# Shaping a nanobody against a PepSY-like protein

The starting design is a 124-residue nanobody set against the strands of its target, a beta-lactamase-inhibitor-like PepSY-like domain-containing protein from Chitinophagaceae. All structures and binding outcomes here are computed predictions, with nothing measured.

Target: MKKVIAILTAAVIATSTYAFSPSGTFSPFDPNEKVLKAFNETFSTATEVRWEEFPKYFAVSFVSGGIRSKVNYDKEGNMISSLRYYNPQLLPLYILNKVSQENPKKKLFGVTEVTVGGNIAYYIKLEDNNCWYTVKVDGDGNTQTVEKYKKV

Starting nanobody: QVQLVESVGGLVQPGDSLRLSCAASGPDFAIYVMAWFRQVPGKEREFVSHINVFGITDYADSVEGRFTISRDSAKRTVYLQMNTLAPEDTAAYYCAATLNFPFGEYAPEDFASWGQGTLVTVSS

Co-folded model of the target and the binder:
Amino acid sequence: MKKVIAILTAAVIATSTYAFSPSGTFSPFDPNEKVLKAFNETFSTATEVRWEEFPKYFAVSFVSGGIRSKVNYDKEGNMISSLRYYNPQLLPLYILNKVSQENPKKKLFGVTEVTVGGNIAYYIKLEDNNCWYTVKVDGDGNTQTVEKYKKV
Amino acid sequence: QVQLVESVGGLVQPGDSLRLSCAASGPDFAIYVMAWFRQVPGKEREFVSHINVFGITDYADSVEGRFTISRDSAKRTVYLQMNTLAPEDTAAYYCAATLNFPFGEYAPEDFASWGQGTLVTVSS
């Protein structure tokens, strides 16, 4: 019942045809003009677009270039934070190489990329036979294991 | 998605210290913004503190210098160290988590996951 999808990323002309209830559900009219313009200019081929409105920002979830993404925009259309989920092969190559060499005999299987303001970090999921691990790589390339769980 | 459970609060005297903890279960603890809020009966929940994925912290003016937020990823736990407690700190304290990363002071609406709350009473 909360699935109002009709977000038209390329349909500038038909904006008057959609409305929805505002309980954090989707609407083609949710973001203001500045935010929608900023989004469409950057992510013109995005699919599965879902908006949420908050008091001081808009959140959008989408797929672009095969990457699941979440972005927050302030009310002026500035991107303030992001999350991206992708396979390790899409990491910057020096990061992929460094983490692989520092973690021999472990399989990399997922990446969460986080930005907040000017700060970026990569959270890389690794496993071996006994454990799952998360390695954080900061914007300077420093690595740190920040999570470890036994598989039992 | 993430589930949060606060430690037992307490009854303390003015000037005392108390440490609250919040255990998290579920995926991706390391990437959440973790926060503490508090609520006095009859008032709205108010922001106390947060810590983001980069370890950057922020505090409400009323607690800055007295309270410290920290996290331990190995234990999947966030802490609130409360020093120099005063009667006005009496409230229900709530742990909260979000993957939304706004700038500035966080509002309760920014958080999708909440603990059940724990009462801290500072005698007057």

Numbering runs sequentially along each chain, without an antibody scheme. CDR1 lies against target Y123 and E147, with its D28 forming a salt bridge to target K125. CDR2 covers a largely nonpolar patch around target V114, and CDR3 stretches from target P55 and Y57 to I80, L83 and V116. Mutations always refer to the nanobody, and this design is the first lead.

## 1. F29H

Q: F29 in CDR1 only grazes target E147. What does F29H do?

A: The calculation has no real preference, so the lead stays. Histidine hydrogen-bonds to target E147 and Y149, but nanobody A30 and V53 each lose a contact with target Y123. The gains and losses may cancel.

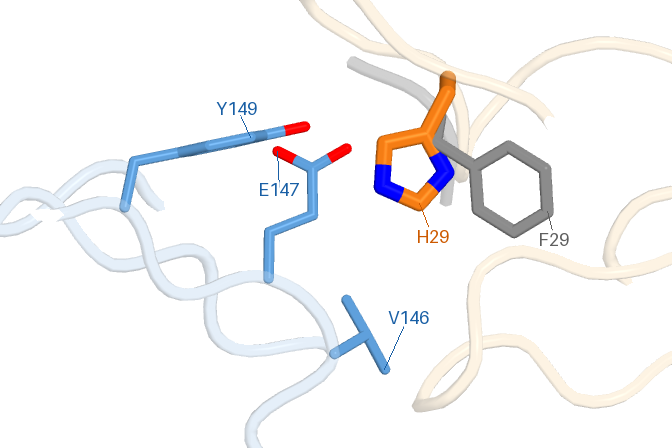
F29H beside target V146, E147 and Y149, with the old side chain gray, the new one orange and target residues blue. Throughout, dashed lines are the polar contacts of just the one model drawn; the discussion ignores those that don't recur across predictions.

## 2. F54M+F101K

Q: F54 in CDR2 rests on target V114, V116, N119, I120 and A121. F101 in CDR3 covers target S81, L83, V114 and V116. How does F54M+F101K fare?

A: It is disfavored by the calculation, and no reliable pose emerges. Losing two rings and bringing a charge to a nonpolar surface could both hurt, but their effects cannot be separated.

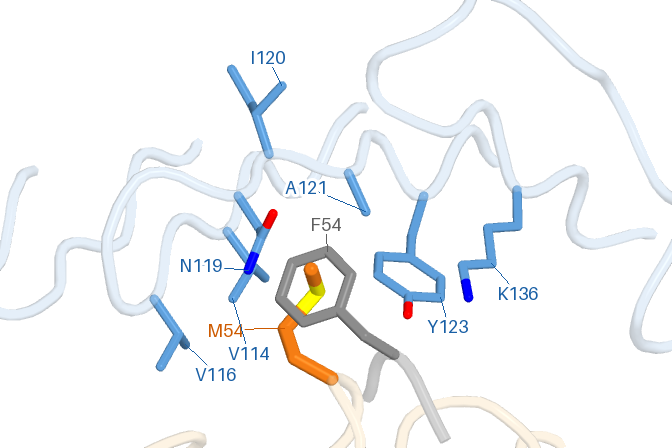
F54M with target V114, V116, N119, I120 and A121.

## 3. L99H+E109L

Q: In CDR3, L99 brushes target L83 and Y85, while E109 lies against target P55. What comes of L99H+E109L?

A: The calculation disfavors the pair and cannot place the nanobody with confidence. The modest original contacts do not explain why.

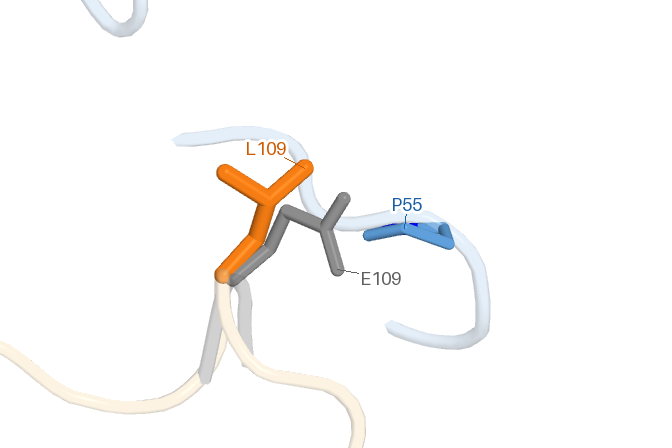
E109L near target P55, with the variant overlaid on the earlier design's pose.

## 4. N100K

Q: N100 in CDR3 sits lightly against target F54, Y57 and N72. How is N100K received?

A: This variant is disfavored, with its pose left uncertain. A long, positively charged lysine may fit poorly where a compact, neutral amide sat.

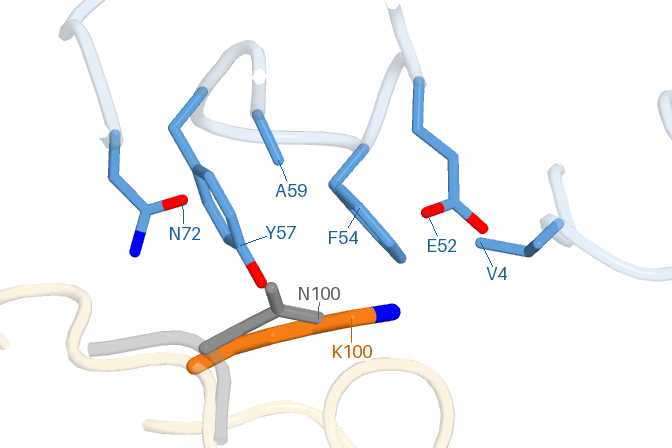
N100K among target F54, Y57, A59 and N72.

## 5. F54G

Q: F54G removes the nanobody ring that covers target V114, V116 and N119 to A121. What follows?

A: The calculation disfavors it and finds no dependable pose. Glycine probably leaves this patch uncovered, and it may also loosen CDR2.

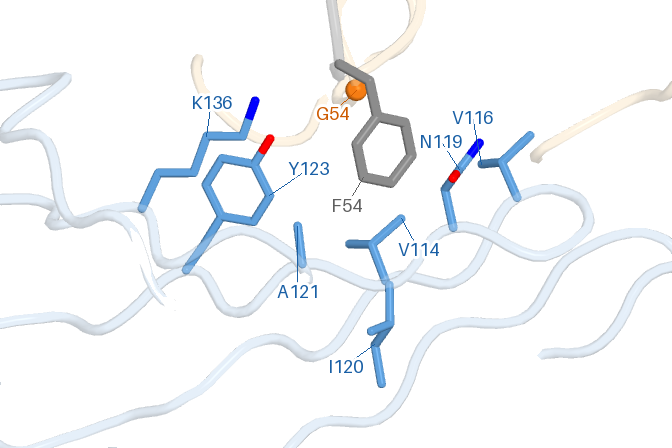
F54G facing target V114, V116, N119, I120 and A121.

## 6. F101Q+F103Y

Q: F101 covers target S81, L83, V114 and V116, with a backbone hydrogen bond to S81, and F103 leans on target I80. What about F101Q+F103Y?

A: The pair is favored by the calculation and becomes the current lead. Q101 retains the S81 bond and the packing on L83, V114 and V116, and adds a backbone hydrogen bond to target N72. Y103 still meets I80. The extra bond may help, though neither mutation can be credited alone.

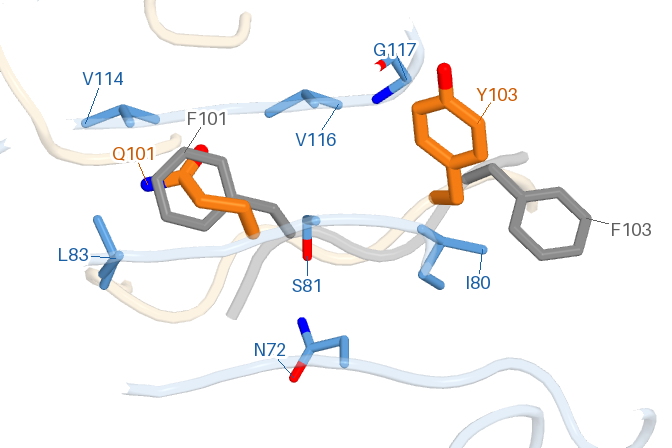
F101Q+F103Y with target N72, I80, S81, L83, V114 and V116.

## 7. V53S

Q: In the current lead, V53 of CDR2 makes a backbone hydrogen bond to target K136. What happens with V53S?

A: The calculation favors it, and it is carried forward. S53 keeps that bond and adds a backbone bond to target Y123, although framework R76 loses its hydrogen bond to target Y149. A smaller side chain may let the loop settle closer.

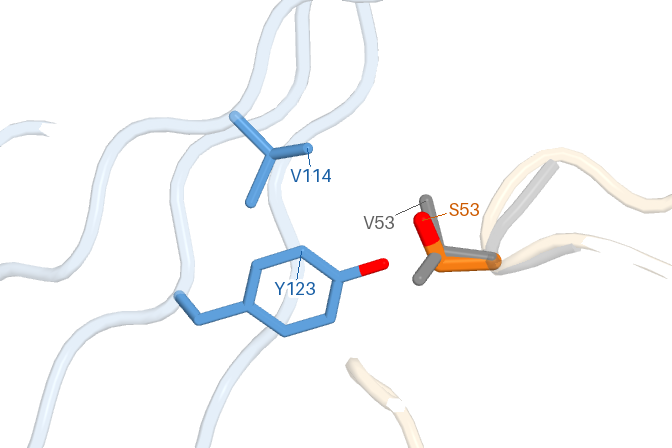
V53S next to target V114 and Y123.

## 8. N100I+Q101W

Q: N100 now packs against target Y57 and hydrogen-bonds to it. Q101 contacts target N72, S81, V114 and V116. Where does N100I+Q101W land?

A: It is strongly disfavored, with no trustworthy pose. Isoleucine's side chain cannot hydrogen-bond, and tryptophan may crowd the strands. Either could be responsible.

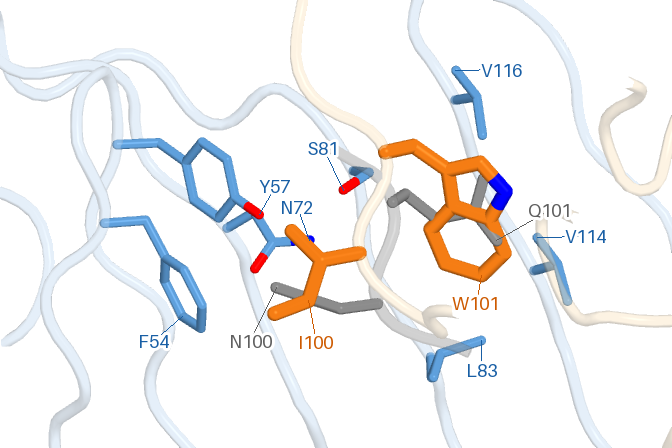
N100I+Q101W with target Y57, N72, S81, V114 and V116.

## 9. F54Y

Q: Nanobody F54 spans target V114 to V116 and N119 to A121. What is the effect of F54Y, which adds one hydroxyl?

A: The calculation strongly disfavors it and yields no convincing pose. The hydroxyl may lack room or a bonding partner. Together with the glycine result, this suggests a site that suits a large, wholly nonpolar ring.

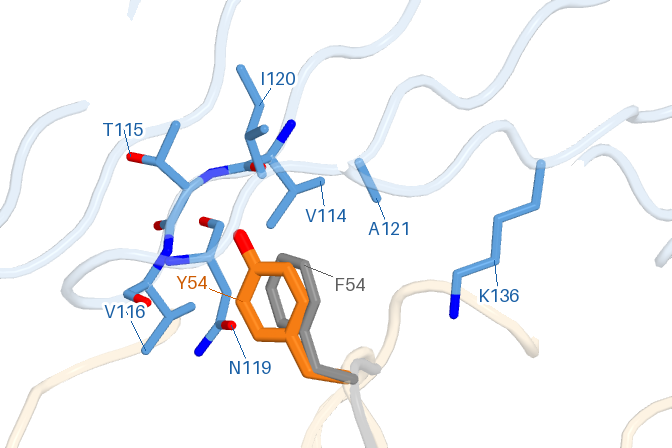
F54Y, overlaid on the earlier design's pose, with target V114 to V116 and N119 to A121.

## 10. G26S+E109D

Q: G26 in CDR1 makes a backbone hydrogen bond to target Y149, and E109 just reaches target F54. How does G26S+E109D compare?

A: The pair is heavily disfavored by the calculation. S26 has no stable target contact, while D109 still grazes target F54. Nanobody P27 gains packing on Y149, but D28 loses a backbone bond to target E147. A shifted CDR1 is a plausible cause, although neither mutation is tested alone.

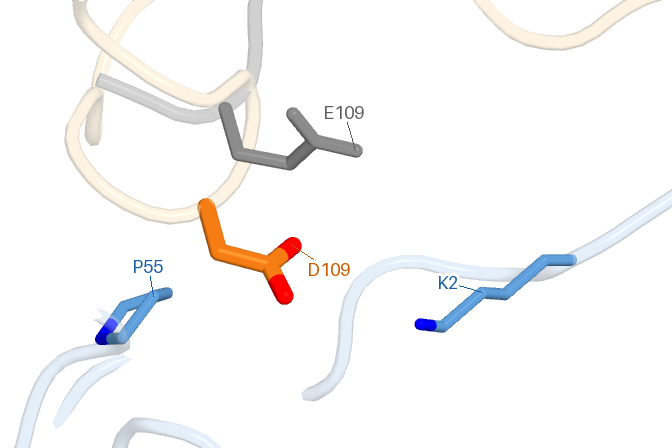
E109D with target K2 and P55.

## 11. I56T

Q: I56 in CDR2 has only a glancing contact with target N119. What does I56T change?

A: The calculation is indifferent, and the current lead stands. Threonine makes no lasting target contact, which suggests this position contributes little.

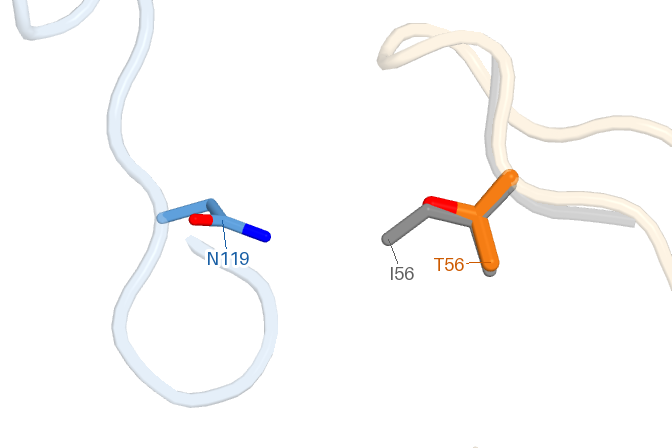
I56T near target N119.

## 12. F29N+N100S

Q: F29 makes a backbone hydrogen bond to target E147, and N100 bonds to and packs against target Y57. What results from F29N+N100S?

A: The variant is sharply disfavored and cannot be reliably placed. Serine may be too short to replace the amide's contacts, or losing the ring at 29 may unsettle CDR1.

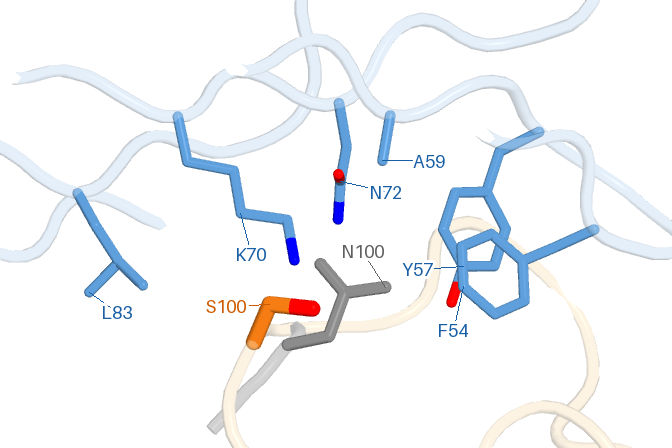
N100S, overlaid on the earlier design's pose, with target F54, Y57, K70 and N72.

## 13. A30S

Q: A30 in CDR1 touches target V146 and makes a backbone hydrogen bond to target E147. How does A30S do?

A: It is neither favored nor disfavored, so it is not kept. Serine preserves both contacts and adds packing and another hydrogen bond with E147. That bond may merely repay the cost of displacing water.

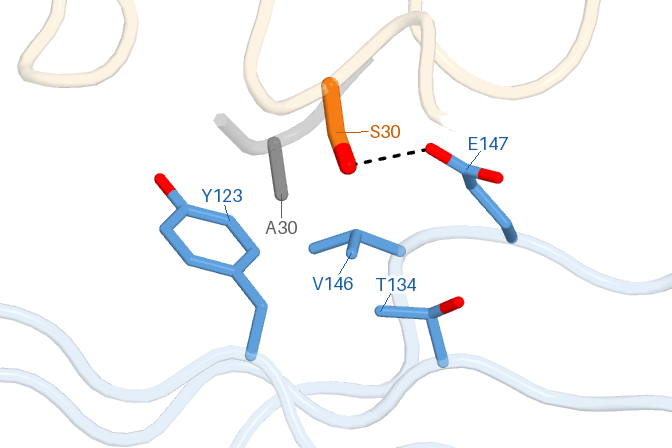
A30S with target Y123, V146 and E147.

## 14. P102I

Q: P102 in CDR3 rests against target Y57. What does P102I bring?

A: It is strongly favored by the calculation and becomes the current lead. Isoleucine packs on both Y57 and target I80. Nanobody N100 also gains packing on target N72, and E105 a backbone hydrogen bond to target K56. The branched side chain likely fills the nonpolar space better, while removing proline may let the loop adjust.

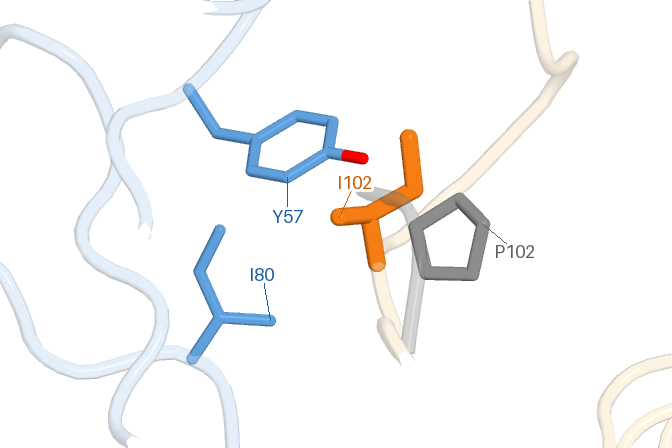
P102I with target Y57 and I80.

## 15. L99H

Q: L99 makes only light contact with target L83. What does L99H do by itself?

A: The calculation disfavors it. Histidine grazes L83 just as leucine does, and nanobody Q101 even gains packing on target S81. These contacts leave the decline unexplained, though leucine may help support CDR3.

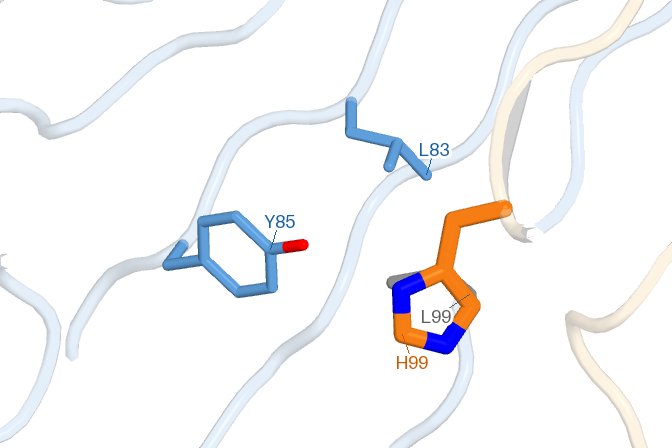
L99H near target L83 and Y85.

## 16. N100D+E105P

Q: N100 now hydrogen-bonds to target Y57 and K70 and packs on Y57 and N72. The backbone of E105 bonds to target K56. How does N100D+E105P turn out?

A: It is strongly disfavored, and the pose is unresolved. Aspartate loses the amide's hydrogen-bond donor, while proline has no backbone NH and restricts the loop. Their separate effects are unknown.

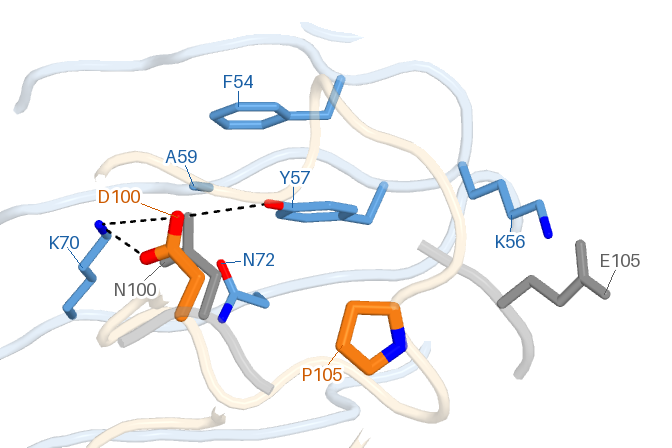
N100D+E105P with target K56, Y57, K70 and N72.

## What the target wants

The best design carries V53S+F101Q+P102I+F103Y. The calculation favors it strongly over the start, and its predicted interface is confident.

Final nanobody: QVQLVESVGGLVQPGDSLRLSCAASGPDFAIYVMAWFRQVPGKEREFVSHINSFGITDYADSVEGRFTISRDSAKRTVYLQMNTLAPEDTAAYYCAATLNQIYGEYAPEDFASWGQGTLVTVSS

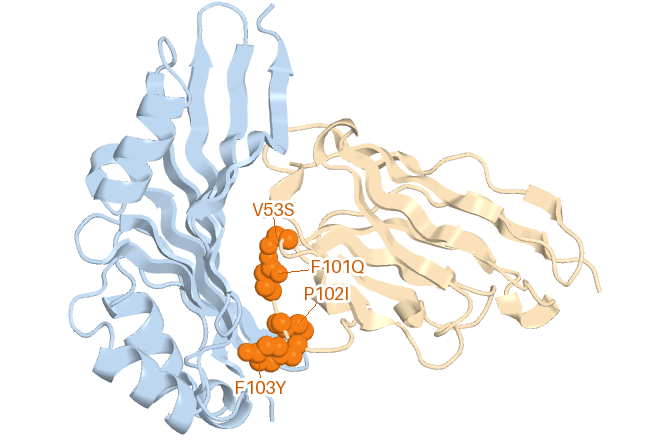
The final complex, with the target pale blue, the nanobody pale orange and side chains that differ from the start as orange spheres.

In CDR2, the predictions favor phenylalanine at 54, covering target V114 to V116 and N119 to A121, with a small serine beside it at 53. In CDR3, they favor a branched nonpolar residue at 102, against target Y57 and I80, and asparagine at 100, bonding to target Y57 and K70. Q101 and Y103 are supported as a pair. Nanobody D110 adds another hydrogen bond to Y57.

CDR1 holds target E147 and Y149 largely through backbone hydrogen bonds, alongside the salt bridge from D28 to target K125. Extra polar contacts at 29 or 30 bring no predicted gain, and 56 tolerates threonine.

The predictions argue against shrinking the side chain at 54 or adding a hydroxyl to it, and against histidine at 99. Every variant that replaces N100 is also disfavored, although only lysine is tested alone. The same caution extends to G26, E105 and E109, whose replacements appear only in disfavored pairs.